A nanobody against an archaeal ACT domain protein

Our target was an ACT domain-containing protein from Candidatus Micrarchaeota. The site lay largely on its strands, with neighbouring loops and helices contributing a mix of nonpolar and charged side chains.

The target sequence: MKELTIFAEDRVGLLAKISNKLSEKKININYISAESIGGTAVIHLVVKDAEKVKRVLEEAGFLTAVSDVLVLKLTDRPGEMGTVAAILAFKGVNIRSVYSLEKKGKGGIFAFKVDDIKKAKEAVRSYVYTGMD

The starting nanobody: QVKLEESGGGSVQAGGSLRLSCAASGHTSSNSPMGWFRQVPGKEREGVARILRGGGRTWYADSVRDRFTISQDNAKNTVYLQMNSLKLEDTAIYYCTLIPFDPDTGRVLRNVWGQGTQVTVSS

Backbone model:
């Protein structure tokens, strides 16, 4: 999975337009968020086929960029999020945001936005979600 | 540490043209959006034009579409606003802006703004 970042003029109905366009192409959105920075809408999507989604959105006239995101599988045990955060902190990796992508049994699949994804993957390799379970 | 330096403002008669320049210095991605806002004193800032520099996609406000053109020179880390067929209502302070974006991490930071350059259109 990768993250797309969309930059657009902040106006009413923007998220509905994006969601409808992706639905027309039968594209699943694992995560979506939006924020306004200086009058610009900044929209983050997490999807499986980021290059396909980028093409679809660019054909619809949206400005897009693709970036890596760390996808981890965590169990529903108390403190497991804290354990992962501590491992990343020990390796000097800063966590910018964490969001849920999917419930998986009693745990979940989470996206971590970090400042050094290569170092983060090495530090928490046992948690990395491969899509095989 | 990203700094923006604007130039090219001034006075022009209605129907005339101006070209604004904005040079970015410091650590920035070629994927970071750059653009122009304008503000008439006492009114809210409004977006004028924007470019996603790495992809070359552009956006224009309806009020300036077909009259203004945004372009880039990635070698100089500079964007330009060519303003043609200028109208009295285009009189404003024009601000260059950049949204810092790290494509490796997807991190987006608050806008960086230039100091502003005055554009005055007279009849």

All the structures and binding effects were computed from modelled interfaces, and none was measured. Nanobody residues are numbered straight along the chain, without an antibody numbering scheme. Every edit was in the binder, and each mutant was built on the best design so far, which I'll call the incumbent.

The first mutant combined Arg50Tyr and Trp59Tyr in CDR2 with Phe101Tyr in CDR3. Arg50 had formed a salt bridge with the target's Glu9, Trp59 had leaned on that same glutamate, and Phe101 had rested on target Thr5, Phe7 and Ala65. After these edits, the predicted affinity was lower. No dependable pose emerged. Tyrosine cannot supply arginine's charge, which may have mattered, though the edits could not be separated.

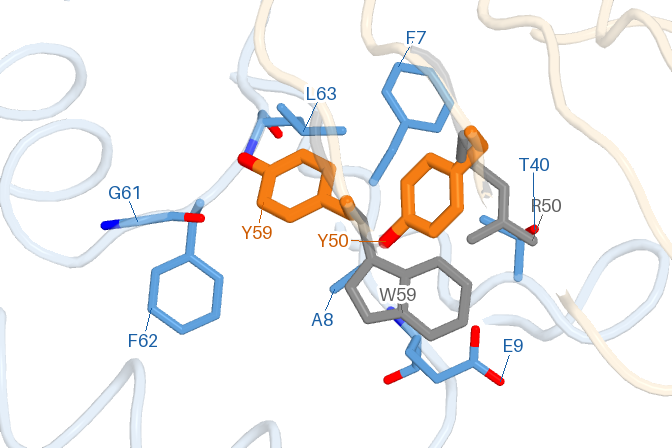
Arg50Tyr and Trp59Tyr, overlaid on the incumbent's pose near target Phe7, Glu9 and Leu63, with old side chains gray, new ones orange and target residues blue. Each close-up shows one of several predicted models, with close polar atoms joined by dashes; the discussion ignores those that don't recur across predictions.

Next came Phe101Ala, Asp104Glu and Gly106Leu, all in CDR3. Besides Phe101's contacts, Asp104 had grazed target Asp68, and Gly106 had made a backbone hydrogen bond to target Lys113. If these edits went in, the model said, binding would weaken. The mutant could not be placed reliably. Losing the aromatic ring or crowding the glycine's position might each account for that.

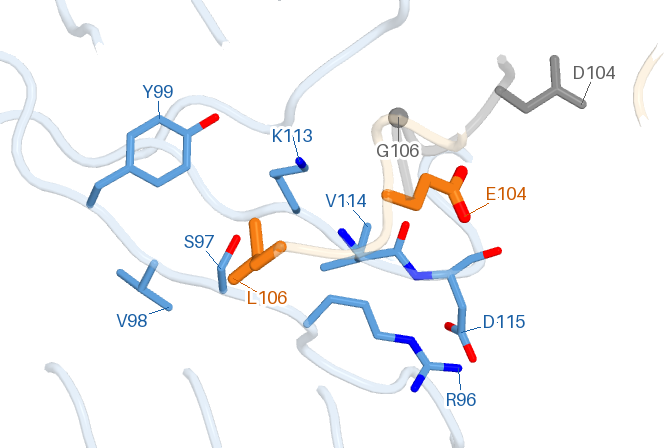
Gly106Leu and Asp104Glu, overlaid on the incumbent's pose near target Arg96, Lys113 and Asp115.

Pro33Asp changed a CDR1 proline that had sat against the target's Phe7. The prediction for this entry was a regression from the incumbent, and its position on the target was uncertain. Proline offers a nonpolar ring and a constrained backbone, and I suspect a polar, more flexible residue suited Phe7 less well.

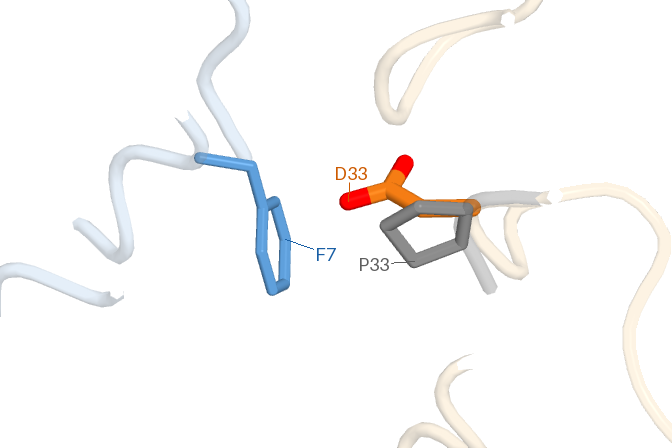
Pro33Asp, overlaid on the incumbent's pose beside target Phe7.

Then we had Trp59Lys, Asp104Tyr and Arg107Tyr. Trp59 had lain against target Glu9, Asp104 at the edge of target Asp68, and Arg107 alongside target Arg96 despite their shared positive charge. The binder bearing these edits was predicted to underperform the incumbent. It had no trustworthy pose. A lysine near Glu9 and one less charge clash sound attractive, but any such benefit may have been outweighed by losing the tryptophan's broad surface.

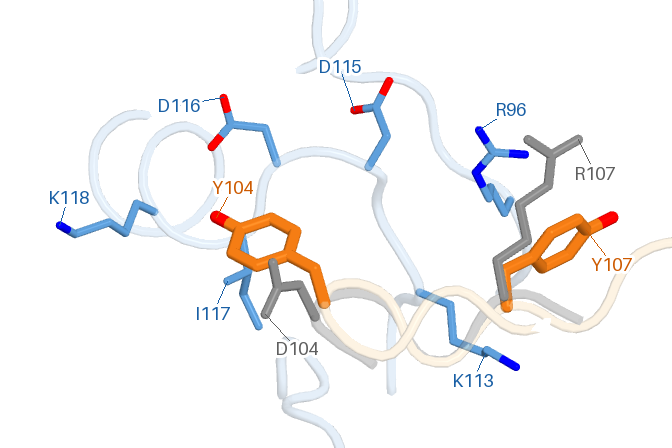
Arg107Tyr and Asp104Tyr with target Arg96, Lys113, Asp115 and Ile117.

Leu52Phe and Phe101Trp enlarged two nonpolar side chains. Leu52, in CDR2, had touched target Leu63 and Thr64, while Phe101 had covered Thr5, Phe7 and Ala65. After the pair of edits, computed affinity dropped. The model did not settle on a complex, and perhaps one or both larger rings lacked room.

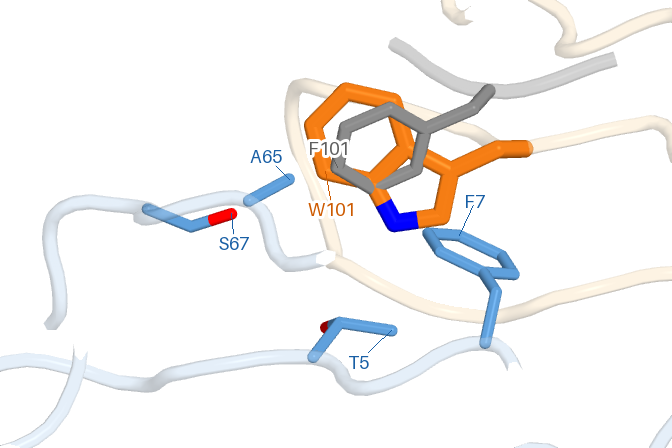
Phe101Trp with target Thr5, Phe7, Ala65 and Ser67.

Another mutant carried Phe101Gly, Gly106Arg and Arg107His. The old residues had met the target's Phe7 patch, Lys113 and Arg96, respectively. With these introduced, binding was expected to weaken. The docking was again unclear. Glycine removed the ring altogether, and the new arginine would have been near positive target residues, so there was more than one suspect.

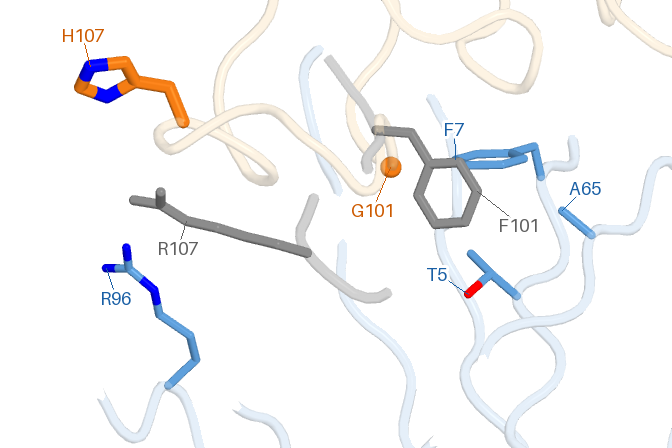
Phe101Gly and Arg107His, overlaid on the incumbent's pose with target Thr5, Phe7, Ala65 and Arg96.

Pro103Thr altered a CDR3 residue that had only brushed target Val66, Ser67 and Asp68. This entry was computed to be a step back from the incumbent, with no convincing placement. Such light contacts hardly explain the loss, but the proline may have been holding the loop in shape.

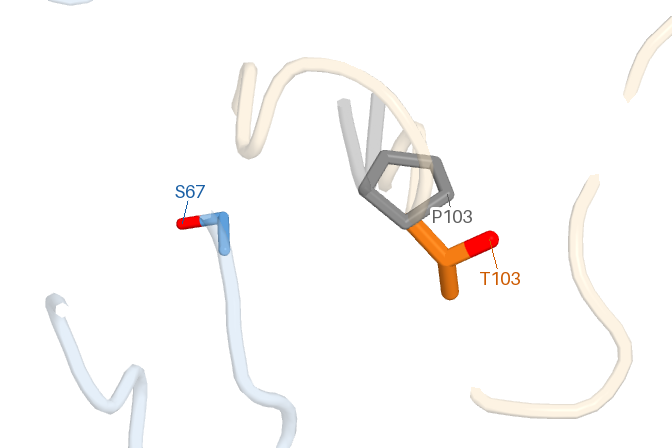
Pro103Thr beside target Ser67.

Arg50Lys and Arg57His replaced two CDR2 arginines, the former paired with target Glu9 and the latter lying on target Glu58 and Leu63. The binder bearing them fell short of the incumbent in the prediction. Its pose was unresolved. Lysine kept the charge at position 50, so either arginine's reach and shape mattered there, or the shorter, mostly neutral histidine cost something at 57.

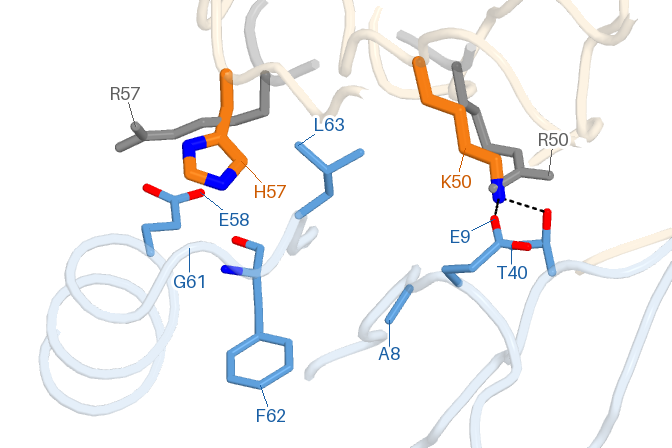
Arg57His and Arg50Lys with target Glu9, Glu58 and Leu63.

Asn31Asp put a negative charge on a CDR1 residue that had no consistent contact with the target. After this edit, predicted affinity was far higher, and the mutant became the incumbent. The aspartate merely skimmed target Phe7, so its contacts did not explain the gain. An indirect effect on the loop is one possibility. Some contacts elsewhere also differed in this new model.

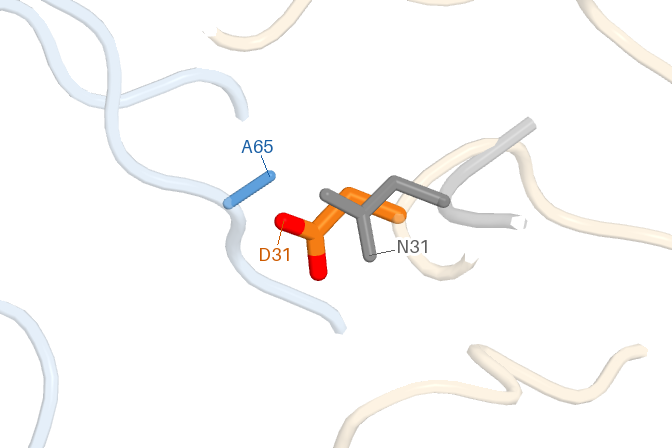
Asn31Asp with target Ala65.

On that background came Arg57Pro, Asp102Leu and Gly106Ser. Arg57 now lay on target Glu58 and hydrogen-bonded to its backbone. In CDR3, Asp102 grazed target Ser67, and Gly106 lightly touched several target residues, including Glu3, Asp68 and Lys113. If these edits were made, binding was predicted to weaken sharply. No credible complex was found. Proline could not donate arginine's hydrogen bond, and the other edits may have disturbed CDR3.

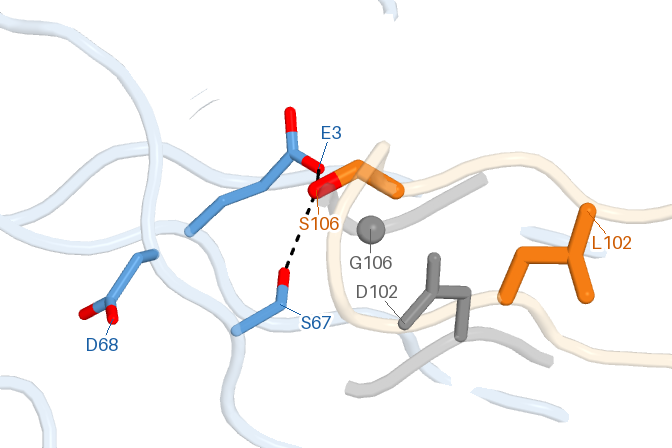
Gly106Ser and Asp102Leu with target Glu3, Ser67 and Asp68.

Asp104Ser and Asn111Tyr both fell in CDR3, where Asp104 had just reached target Asp68 and Ile117, and Asn111 had rested on target Ile37. The modelled verdict on this entry was a large regression. With the pose in doubt, I can only suggest that tyrosine was too bulky beside Ile37, or that the aspartate had supported the loop.

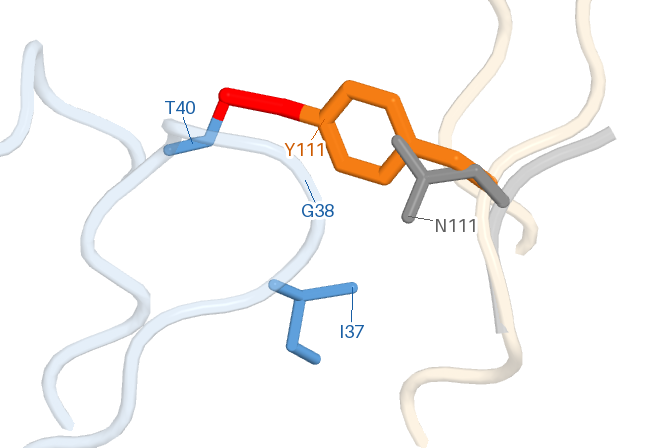
Asn111Tyr with target Ile37, Gly38 and Thr40.

Phe101Leu and Asp102Gly changed the ring lying over target Thr5, Phe7 and Ala65, and its neighbour at the fringe of target Ser67. The binder bearing this pair was predicted to do far worse than the incumbent. It could not be positioned with confidence. Leucine is nonpolar but lacks a flat aromatic face, and glycine may have loosened the loop.

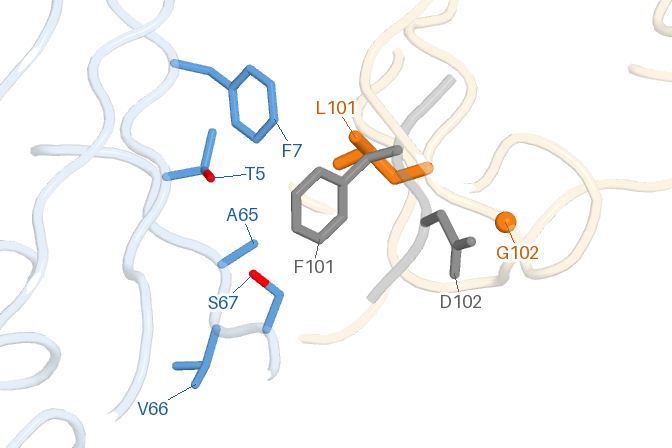
Phe101Leu and Asp102Gly, overlaid on the incumbent's pose with target Thr5, Phe7, Ala65 and Ser67.

Now consider Leu52Ile with Thr105Asn. In the incumbent, Leu52 touched target Thr64, while Thr105, in CDR3, lay against target Asp115 and made a backbone hydrogen bond to target Arg96. After these edits, computed affinity was higher, and both were carried forward. Ile52 reached target Phe7 and Leu63. Asn105 kept the bond to Arg96, added one to the backbone of Asp115, and settled against Ile117. A better nonpolar fit and a well-placed amide were both plausible contributors, but neither was tested alone.

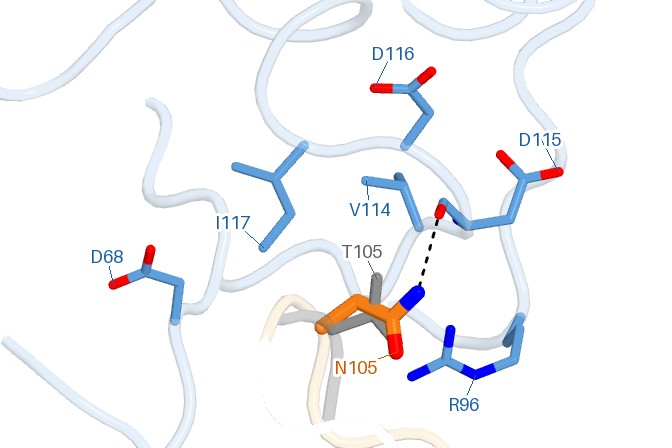
Thr105Asn with target Arg96, Asp115 and Ile117.

Phe101Leu returned, this time with Asp104Asn and Arg107Ile. Phe101 still covered the target's Phe7 patch, Asp104 skirted Asp68 and Ile117, and Arg107 ran beside Arg96. With this set introduced, binding was expected to be much weaker. No reliable arrangement appeared. Every mutant that replaced Phe101 had lost ground, which pointed toward that ring, although it had always changed in company.

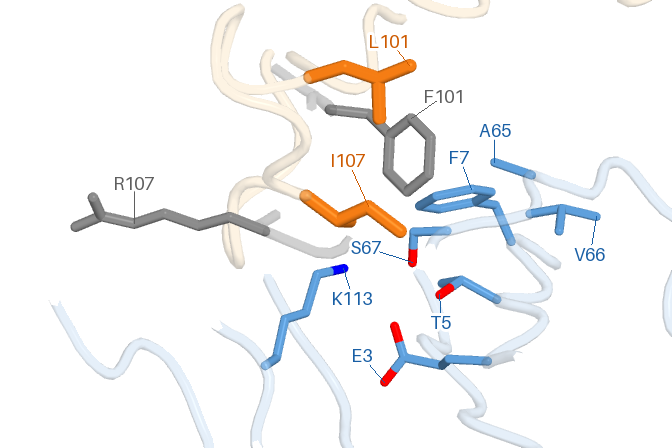
Arg107Ile and Phe101Leu with target Thr5, Phe7, Ala65 and Lys113.

Leu109Arg, Arg110Glu and Asn111Ala rewrote the end of CDR3. Leu109 and Arg110 had scarcely met target Ile37, whereas Asn111 had pressed against it and hydrogen-bonded to the backbone of target Gly38. This entry was a predicted improvement, and it took over as the incumbent. All the new residues only grazed Ile37, with Ala111 also brushing Gly38. A hydrogen bond had disappeared, so the contacts did not account for the gain. The loop itself may have preferred the new sequence.

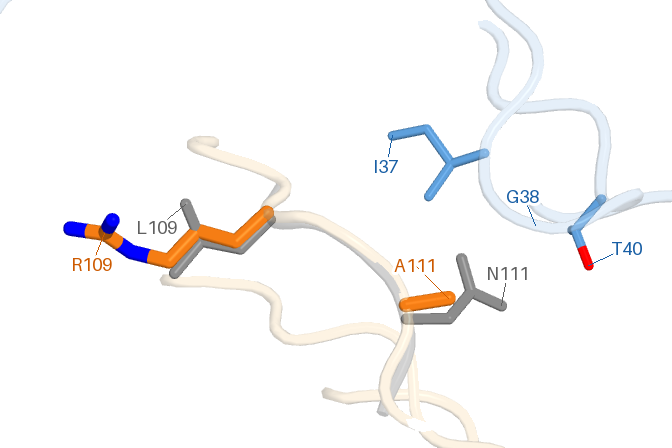
Asn111Ala and Leu109Arg with target Ile37, Gly38 and Thr40.

Arg50Glu and Arg57Leu took us back to CDR2. Arg50 had paired with target Glu9 and touched Leu63, and Arg57 now formed a salt bridge with target Glu58, though near the positive Lys54. The binder bearing these edits was predicted to underperform the incumbent by a wide margin. Glu50 still touched Leu63, and Leu57 lay on Glu58 and Leu63, but the salt bridges were gone. Contact alone apparently could not replace charge pairing, and Glu50 may also have been repelled by Glu9.

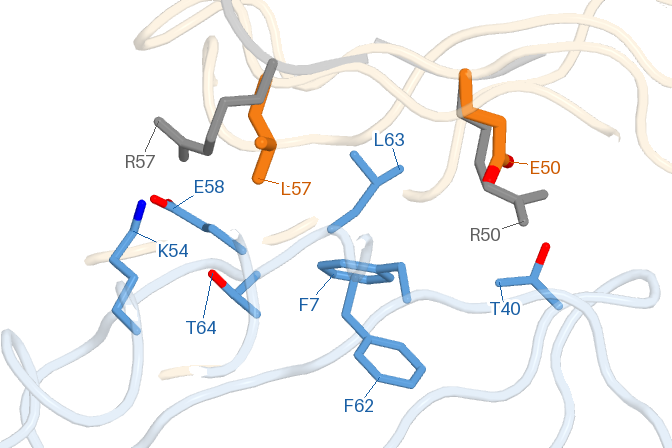
Arg57Leu and Arg50Glu with target Lys54, Glu58 and Leu63.

Pro33Asn revisited the CDR1 proline resting on target Phe7. After this edit, predicted affinity was far lower. Asn33 still touched Phe7, but the binder shifted, and its Asn105 lost both the hydrogen bond to the backbone of target Asp115 and the contact with Ile117. Since neutral asparagine and charged aspartate had each cost ground here, the likelier cause was the missing proline ring, which may have helped seat the whole binder.

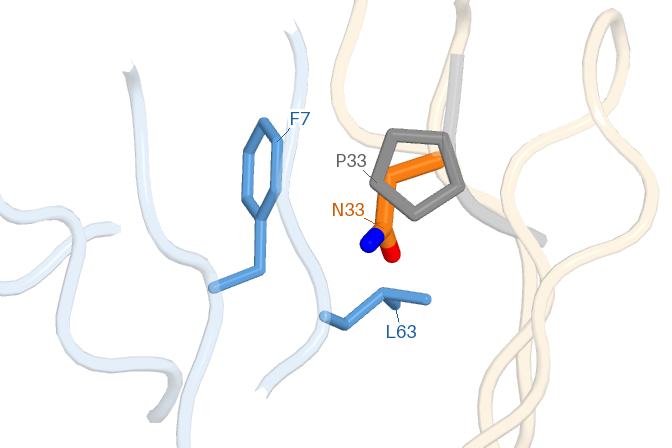
Pro33Asn with target Phe7 and Leu63.

The best design overall therefore carried Asn31Asp, Leu52Ile, Thr105Asn, Leu109Arg, Arg110Glu and Asn111Ala. It was predicted to bind far better than the starting nanobody, and its interface was modelled with confidence.

Its sequence: QVKLEESGGGSVQAGGSLRLSCAASGHTSSDSPMGWFRQVPGKEREGVARIIRGGGRTWYADSVRDRFTISQDNAKNTVYLQMNSLKLEDTAIYYCTLIPFDPDNGRVREAVWGQGTQVTVSS

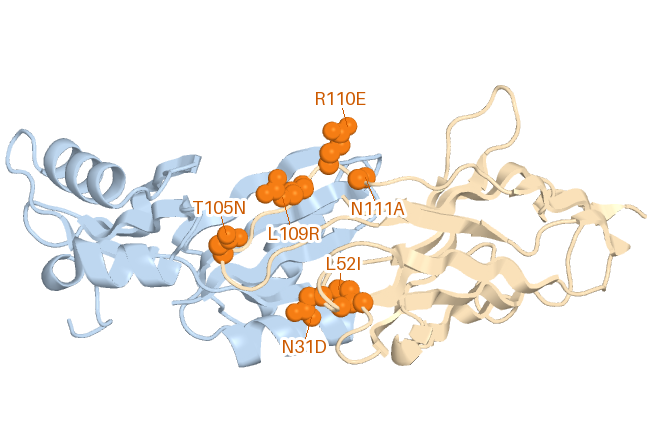
The whole final complex, with the target pale blue, the binder pale orange and side chains that differ from the start as orange spheres.

So what did this target want? The predictions favored nonpolar cover around its Phe7, supplied by the binder's Pro33, Ile52, Ile99 and Phe101, with Val108 against target Ile37 and Val42. They favored arginines at binder positions 50 and 57, facing target Glu9 and Glu58, with Trp59 lying on Glu9 and Leu63. In CDR3 they favored Pro103, whose backbone bonded to that of target Asp68, and an asparagine at 105 that could reach the backbone of target Asp115. Aspartate at 31 and the arginine, glutamate and alanine at 109 to 111 were also preferred, for reasons the contacts left open.

The clearest things to avoid, on these predictions, were polar replacements for Pro33 and threonine in place of Pro103, since those were tested singly. Combinations that replaced Phe101, Gly106 or the CDR2 arginines also consistently lost predicted affinity, as did those that replaced Asp104 or Arg107, even though the latter sat beside a like charge on the target.